# A nanobody on the helices of a Thermotoga DUF2007 protein

The surface covered by this nanobody was made of two helices, the edge of a neighbouring strand and a flexible-looking tail, with hydrophobic side chains lying among charged ones. It belongs to a DUF2007 domain-containing protein from an unclassified Thermotoga, and the sequence may represent just one domain.

Target: MGWKVLIETDKVKAAFIESMLRNEGIPFVEKSTNMTPVIFGSGGSVKILVPEDKLEEAKKILEEGIKDD

Starting nanobody (VHH): QVQLQESGGGTVQPGGSLKLSCSAAPEITSRINYMGWFRQAPGQEREFVAGIRLRSGTQYYADSVKGRFTISRDNAMNAVYLQMNSVKAEDTAVYYCAALRFPLAGNGLYLYDYWGQGTQVTVSS

Predicted complex (target, then binder):
Amino acid sequence: MGWKVLIETDKVKAAFIESMLRNEGIPFVEKSTNMTPVIFGSGGSVKILVPEDKLEEAKKILEEGIKDD
Amino acid sequence: QVQLQESGGGTVQPGGSLKLSCSAAPEITSRINYMGWFRQAPGQEREFVAGIRLRSGTQYYADSVKGRFTISRDNAMNAVYLQMNSVKAEDTAVYYCAALRFPLAGNGLYLYDYWGQGTQVTVSS
Repeated sequence: MGWKVLIETDKVKAAFIESMLRNEGIPFVEKSTNMTPVIFGSGGSVKILVPEDKLEEAKKILEEGIKDD
Repeated sequence: QVQLQESGGGTVQPGGSLKLSCSAAPEITSRINYMGWFRQAPGQEREFVAGIRLRSGTQYYADSVKGRFTISRDNAMNAVYLQMNSVKAEDTAVYYCAALRFPLAGNGLYLYDYWGQGTQVTVSS
């Protein structure tokens, strides 16, 4: 039972995504990817990881409702 | 070209109320699923405040605003509102509207985002 990257984004947008996952009862872990210098300030990125058996559900929750037509 | 436009910012007394609005341009409304509010106080990182899933109306809040702020959407799903009640000095910030889409391409999930210019909210006696 492994953990898979759902999405990589900045810390601010990650908070919104994590709120959505929490509301749906999907476990997640936030992992910083900023091991190298970035432009000064808070421009670092994070990965949101979910359990492998929840990955497709999480993708559908986030993507759902973005359908052309 | 402005895709999101905030309004309703201003000065309000502690314990008071203020309502922010954000409208999305027609060319993006069919492509976004989530809208929300973020804020940035001087010297601080921008932080999530509240979000809404446009089609279902499901609401999301940061713990710091739960019970005090309410996010809502209009029936046409091209505008969102943030009702700010029981405001505190800590709520002083520039408030930014954002809209998000998460296209799924192959097995990868992607994020595209749109941001407004921000509207100032000042809580002062």

Residues are numbered sequentially along each chain, without an antibody numbering scheme. All structures and outcomes here came from computation, and none was measured. Each trial added mutations to the current lead, the best design up to that point, and was compared with it.

## CDR loops on the helical face

Trial 1 made L100H/L111I in CDR3. Leu100 had rested against the target's Phe16, and Leu111 against its Ile7 and Lys13. The pair came out behind in the prediction. Both replacements kept those partners and His100 also reached Lys13, but the nanobody's Phe102 lost the target's Ile7, and its Asn107 lost a backbone hydrogen bond to Lys59. A polar ring or a differently branched side chain may have unsettled the loop.

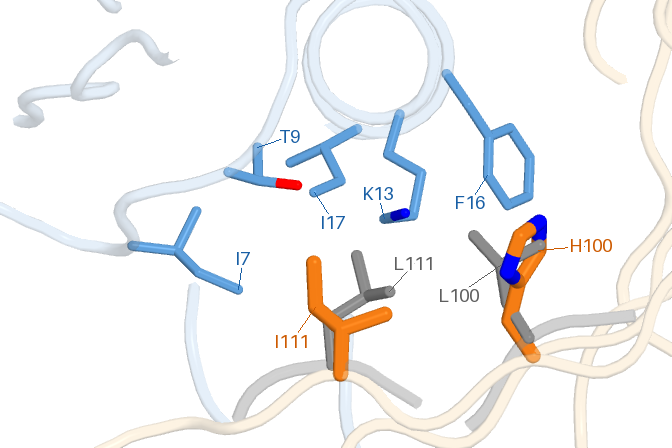
L100H/L111I beside the target's Ile7, Lys13 and Phe16, with old side chains in gray, new ones in orange and target residues in blue. Only one of the repeated predictions is pictured each time, with dashes for its possible hydrogen bonds; some don't hold up in repeat predictions, and the text doesn't count them.

Trial 2 combined Q59T in CDR2 with N107G in CDR3. Gln59 had no lasting contact with the target, while Asn107 hydrogen-bonded through its backbone to the target's Lys59. The prediction was essentially level, so the starting design remained the current lead. Thr59 stayed clear of the target and Gly107 kept the bond, which needed no side chain.

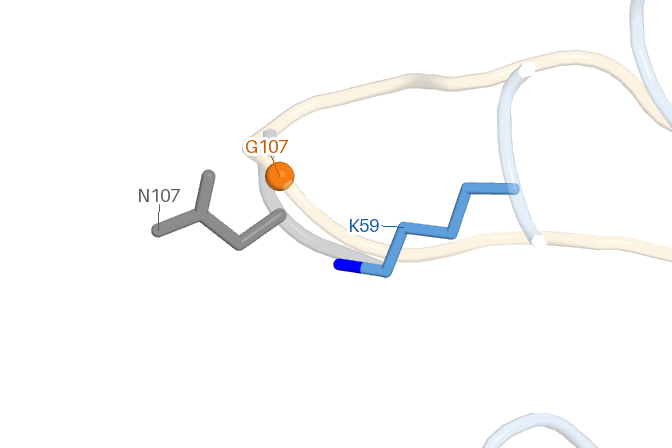
N107G next to the target's Lys59.

In trial 3, Y34T/Y60G replaced two tyrosines. Tyr34, in CDR1, had covered the target's Phe16 and Met20 and hydrogen-bonded to the backbone of Ile61. Tyr60, in CDR2, had lain along the target's Phe16, Ser19, Met20 and Asn23. This design was predicted to bind more weakly. Thr34 retained only Phe16, and Gly60 merely grazed Ser19 and Asn23. The nanobody's Arg53 picked up contacts with Met20 and Leu62, but these apparently could not replace the broad rings.

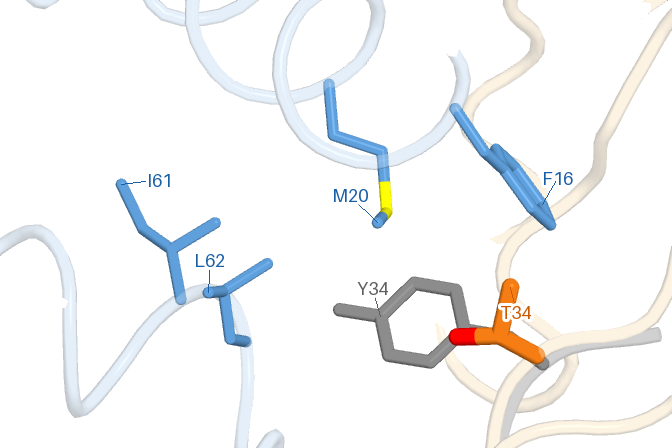
Y34T with the target's Phe16, Met20, Ile61 and Leu62.

Trial 4 changed CDR3 with L100W/F102L/D113H. Leu100 had touched the target's Phe16, Phe102 had sat among its Ile7, Ile17, Met20 and Leu62, and Asp113 had formed a salt bridge with its Lys13. The prediction put the variant behind. Trp100 found no new partner, Leu102 touched Phe16, Ile17 and Met20 without reaching Ile7 or Leu62, and His113 lost the salt bridge. The nanobody also settled into a different position, breaking Tyr34's hydrogen bond. Poorer filling and the lost charge pair were both plausible causes.

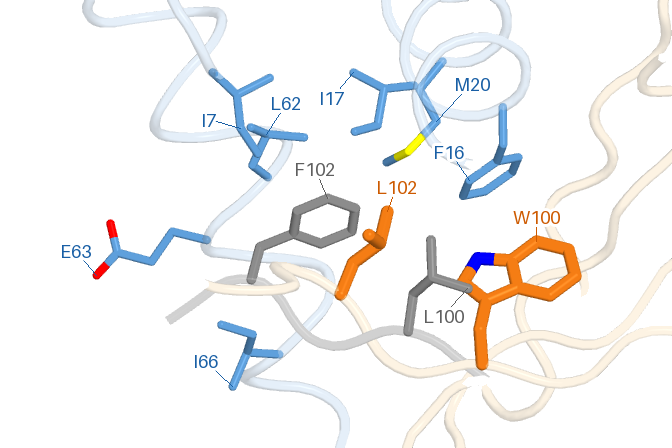
L100W and F102L among the target's Ile7, Phe16, Ile17, Met20 and Leu62.

Trial 5 tested Y60I/Y110S. Tyr60 had spanned the target helix from Phe16 to Asn23, whereas Tyr110 in CDR3 had only brushed Ile7. Predicted binding was weaker. Ser110 brushed Ile7 just as lightly, but Ile60 held only Ser19 and Met20. The shorter reach at position 60 was the more visible loss, although Tyr110 might also have supported its own loop.

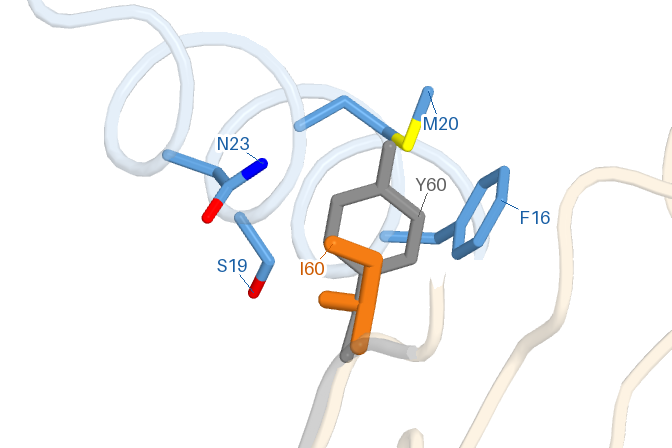
Y60I against the target's Phe16, Ser19, Met20 and Asn23.

## The tail and the strand edge

Trial 6 brought together R53N/R55F in CDR2 and P103R in CDR3. Arg53 had made a salt bridge with the target's Glu64, Arg55 had skimmed its Gly65, and Pro103 had no regular partner. The design was predicted to bind more tightly and became the current lead. Asn53 hydrogen-bonded to the backbone of Glu64, Phe55 lay against Gly65, and Arg103 came just within reach of Asp69. A short polar side chain may have suited the exposed backbone, and an arginine the acidic tail, but this trial could not apportion the gain.

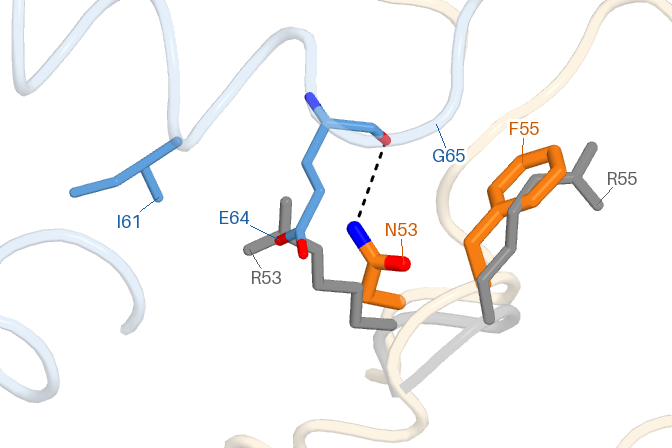
R53N/R55F near the target's Ile61, Glu64 and Gly65.

Trial 7 introduced L104Y/G108E in CDR3. Leu104 had leaned on the target's Lys59 and Glu63, and Gly108 had stood apart from the target. This pair came out ahead in the prediction and was carried forward. Tyr104 kept both partners, reached across to hydrogen-bond with the backbone of the target's Leu6, and bonded to Glu63 through its own backbone. Glu108 made no stable contact, so the bridge between strand and helix at position 104 was the likelier explanation.

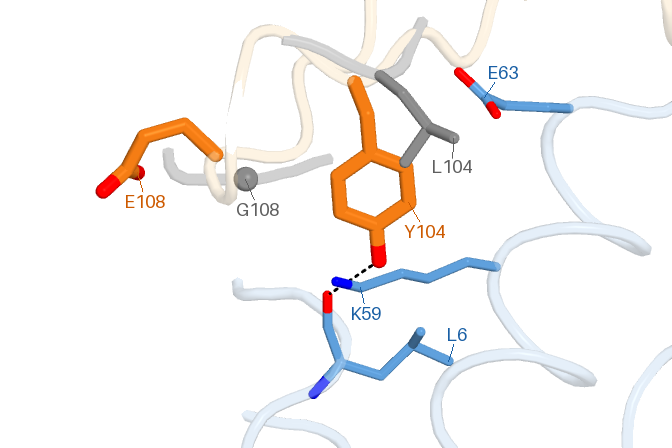
L104Y/G108E with the target's Leu6, Lys59 and Glu63.

In trial 8, Y104I/L111G replaced that bridging tyrosine along with Leu111, which had touched the target's Ile7 and Lys13. Predicted binding was tighter, and the variant took over as the current lead. Ile104 gave up the bond to Leu6 but nestled among Ile7, Lys59, Leu62 and Glu63, keeping its backbone bond to Glu63. Gly111 left the interface. Meanwhile the nanobody's Phe102 traded Ile7 for Phe16, its Arg103 met Ile66, and its Asn107 met Val5. Glycine may have freed the loop to seat the isoleucine better, though neither mutation was tested alone.

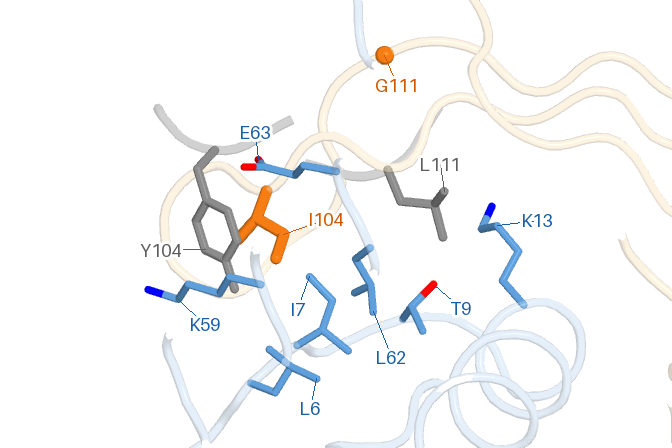
Y104I/L111G among the target's Ile7, Lys13, Lys59, Leu62 and Glu63.

Trial 9 restored two starting residues with F55R/R103P. Phe55 had covered the target's Gly65, and in the current lead Arg103 lay against Ile66 and formed salt bridges with Glu63 and Asp68. The variant fell far behind in the prediction. Arg55 only grazed Glu64 and Ile66, Pro103 engaged nothing, and the nanobody's Asn53 lost its hold on Glu64. Removing a positive charge from between acidic partners was a likely cost, although the change at 55 could not yet be excluded.

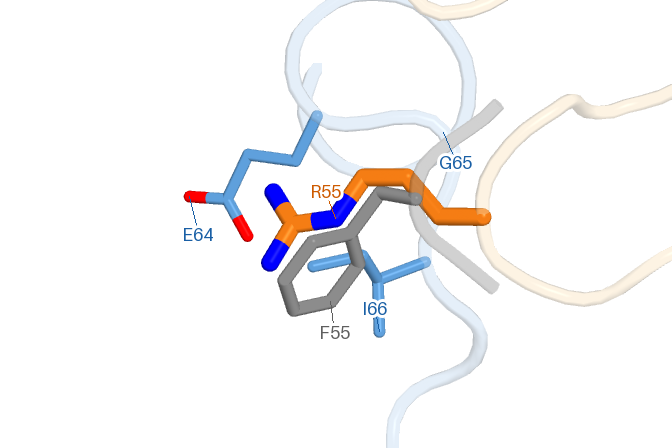
F55R beside the target's Glu64, Gly65 and Ile66.

## CDR2 and the Phe16–Met20 patch

Trial 10 made T58S/Y60F/I104M. Thr58 in CDR2 had scarcely met the target's Asn23, Tyr60 had lain across the patch around Phe16 and Met20, and Ile104 had reached Ile7 and Leu62 as well as Lys59 and Glu63. The combination was predicted to bind more weakly. Ser58 gained hydrogen bonds to Asn23 and Glu24, and Phe60 kept the tyrosine's partners. Met104, however, lost Ile7 and Leu62, and the nanobody's Asn53 let go of Glu64. New bonds at the exposed rim probably counted for less than these losses.

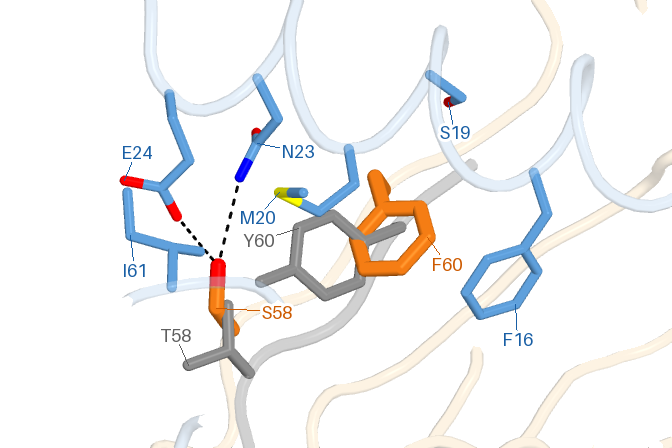
T58S and Y60F along the target's Phe16, Ser19, Met20, Asn23 and Glu24.

Trial 11 tested Y34L/Y60H. Both tyrosines had touched the target's Phe16 and Met20, with Tyr34 also contacting Leu62 and bonding to the Ile61 backbone. Predicted binding was much weaker. Leu34 kept Phe16 and Met20 but lost Leu62 and the hydrogen bond, while His60 held only Met20 and Asn23. The nanobody's Phe102 also came away from Phe16 and Met20, suggesting that the large rings worked as a cluster.

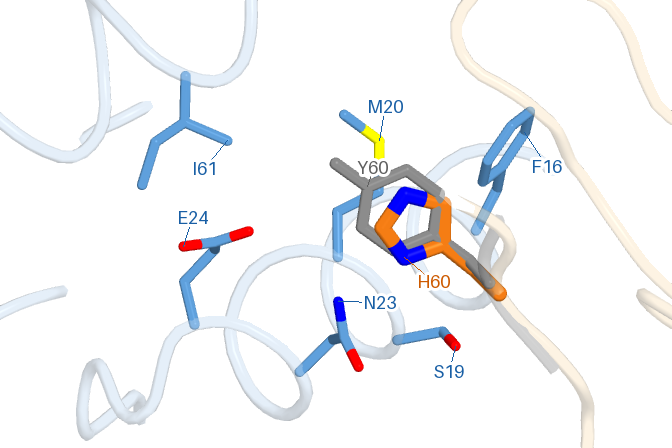
Y60H near the target's Phe16, Ser19, Met20 and Asn23.

## Charged and polar residues around the rim

Trial 12 added arginines through F55R/E108R. Phe55 had rested on the target's Gly65, and Glu108 had lightly touched its Ile7 and Glu8. The prediction showed little difference, and the current lead was kept. Arg55 contacted Gly65 and bonded to its backbone, while Arg108 formed a salt bridge with Glu8. Exposed charge pairs often yield little because they must compete with water. Unless the two changes cancelled, this also pointed to R103P as the main loss in trial 9.

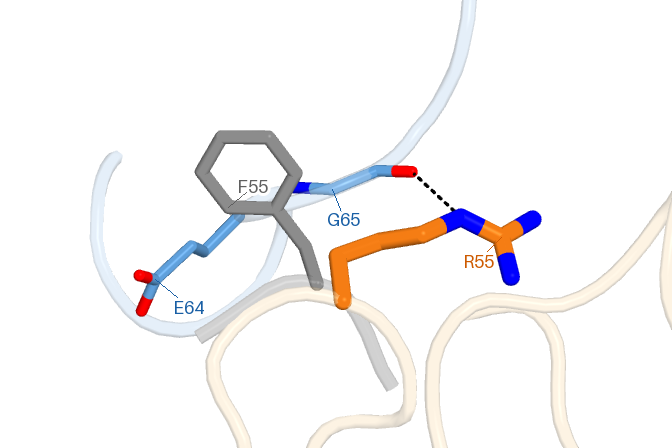
F55R with the target's Glu64 and Gly65.

Trial 13 paired R103F with N107G. Arg103 had engaged the target's Glu63, Ile66 and Asp68, while Asn107 now touched Val5 and shared a backbone hydrogen bond with Glu8. The pair came out far behind in the prediction. Phe103 made only glancing contact with Glu63, Gly107 bonded to Lys59 instead of Glu8, and the nanobody's Ile104 lost Ile7. The missing salt bridges were a likely cause. N107G had been tolerated in trial 2, but Asn107 had since acquired new partners, so it could have contributed too.

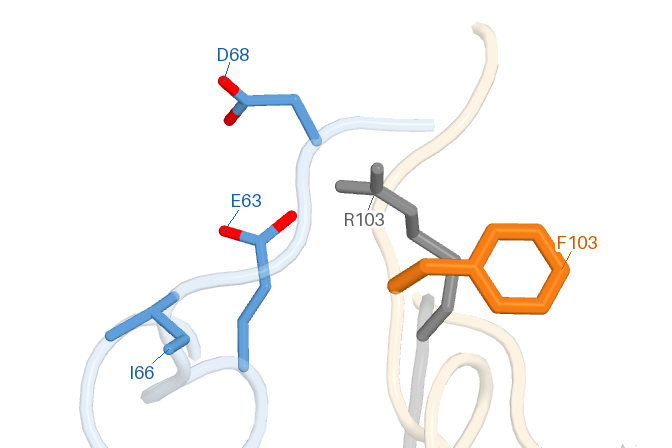
R103F beside the target's Glu63, Ile66 and Asp68.

Trial 14 applied R101E/I104L to CDR3. Arg101 had lain against the target's Ile66, bonded to the Lys67 backbone and paired with Asp69. Ile104 had occupied the space between the target's strand and helix. The design was predicted to bind much more weakly. Glu101 kept only a faint touch on Ile66, and Leu104 lost Ile7, Leu62 and the backbone bond to Glu63. A negative charge probably suited the acidic tail poorly, and leucine, though an isomer of isoleucine, branches farther from the backbone and seemed to fit less well.

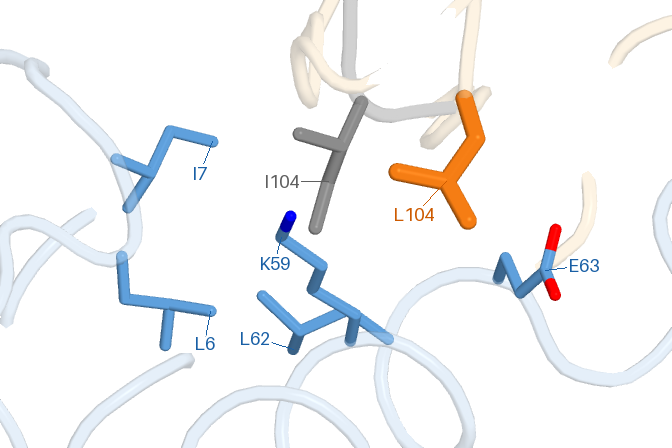
I104L among the target's Ile7, Lys59, Leu62 and Glu63.

Trial 15 made S30D/R101Y. Ser30 in CDR1 had just grazed the target's Lys67, and Arg101 had held the tail at Ile66, Lys67 and Asp69. The prediction placed this variant far behind. Asp30 formed no lasting contact, even with the lysine. Tyr101 kept Ile66 but lost both the hydrogen bond and the salt bridge, suggesting that bulk could not stand in for arginine's charged tip.

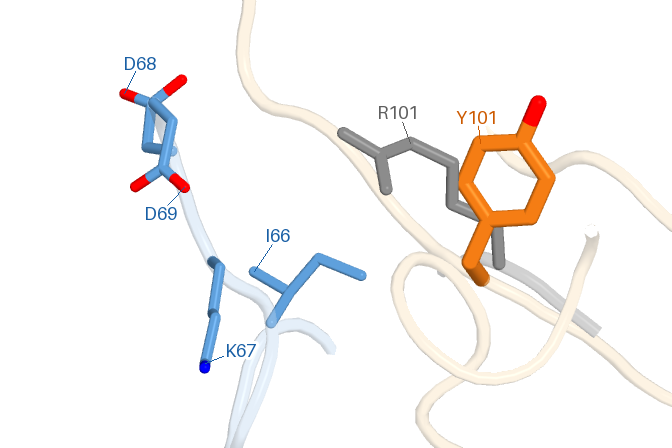
R101Y along the target's Ile66, Lys67, Asp68 and Asp69.

Trial 16 combined N53R/Q59T/E108R. Asn53 had sat against the target's Glu64 and bonded to its backbone, while Gln59 had brushed Asn23 and Glu108 had brushed Ile7 and Glu8. Predicted binding was far weaker. Thr59 and Arg108 remained peripheral. Arg53 exchanged the backbone bond for a salt bridge with Glu64, and the nanobody's Arg103 lost its bridge to Glu63. Since Q59T and E108R had each appeared in a level trial, N53R was the likeliest cause, perhaps because it disturbed the arrangement around Glu63 and Glu64.

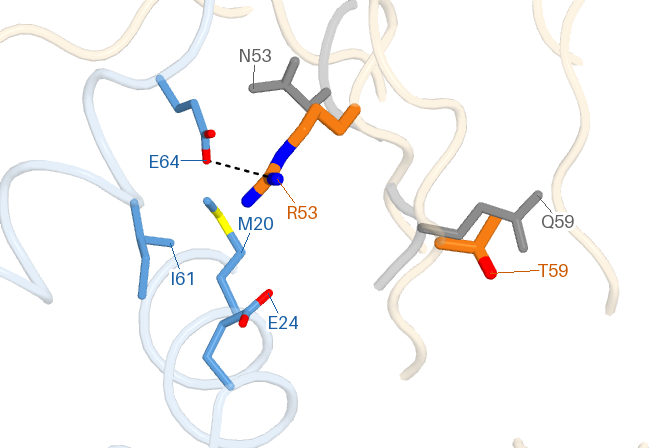
N53R and Q59T with the target's Met20, Glu24, Ile61 and Glu64.

## The whole interface

The best design was the one from trial 8, carrying R53N/R55F/P103R/L104I/G108E/L111G relative to the start. It was predicted to bind far more tightly than the starting nanobody, and its interface was modelled with confidence.

Final nanobody: QVQLQESGGGTVQPGGSLKLSCSAAPEITSRINYMGWFRQAPGQEREFVAGINLFSGTQYYADSVKGRFTISRDNAMNAVYLQMNSVKAEDTAVYYCAALRFRIAGNELYGYDYWGQGTQVTVSS

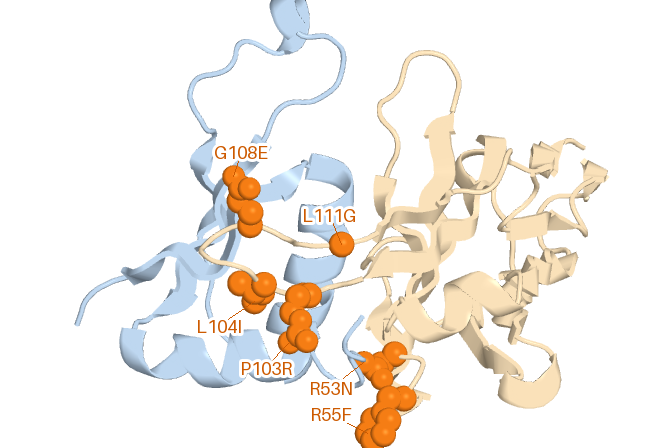
The final complex, with the target in pale blue, the nanobody in pale orange and side chains that differ from the start as orange spheres.

The predictions favored large aromatic side chains over the target's Phe16, Met20 and Leu62. The nanobody's Tyr34, Tyr60 and Phe102 covered this patch, supported by Leu100 and the framework's Phe38 and Phe48. They also favored isoleucine at binder position 104, where it reached both Ile7 and Leu62, in a loop with glycine at 111.

Around that centre, the favored design had arginines at 101 and 103 facing the target's Glu63, Asp68 and Asp69, a short asparagine at 53 for the Glu64 backbone, and Asp113 opposite Lys13. Binder positions 55, 59 and 108 appeared more permissive.

The predictions argued against shrinking the central rings, putting leucine or methionine at 104, removing the positive charge at 101 or 103, and returning arginine to 53. Extra polar contacts at the rim brought no predicted benefit in trials 10 and 12. Because every trial changed several residues, these preferences are firmest for the combinations actually tried.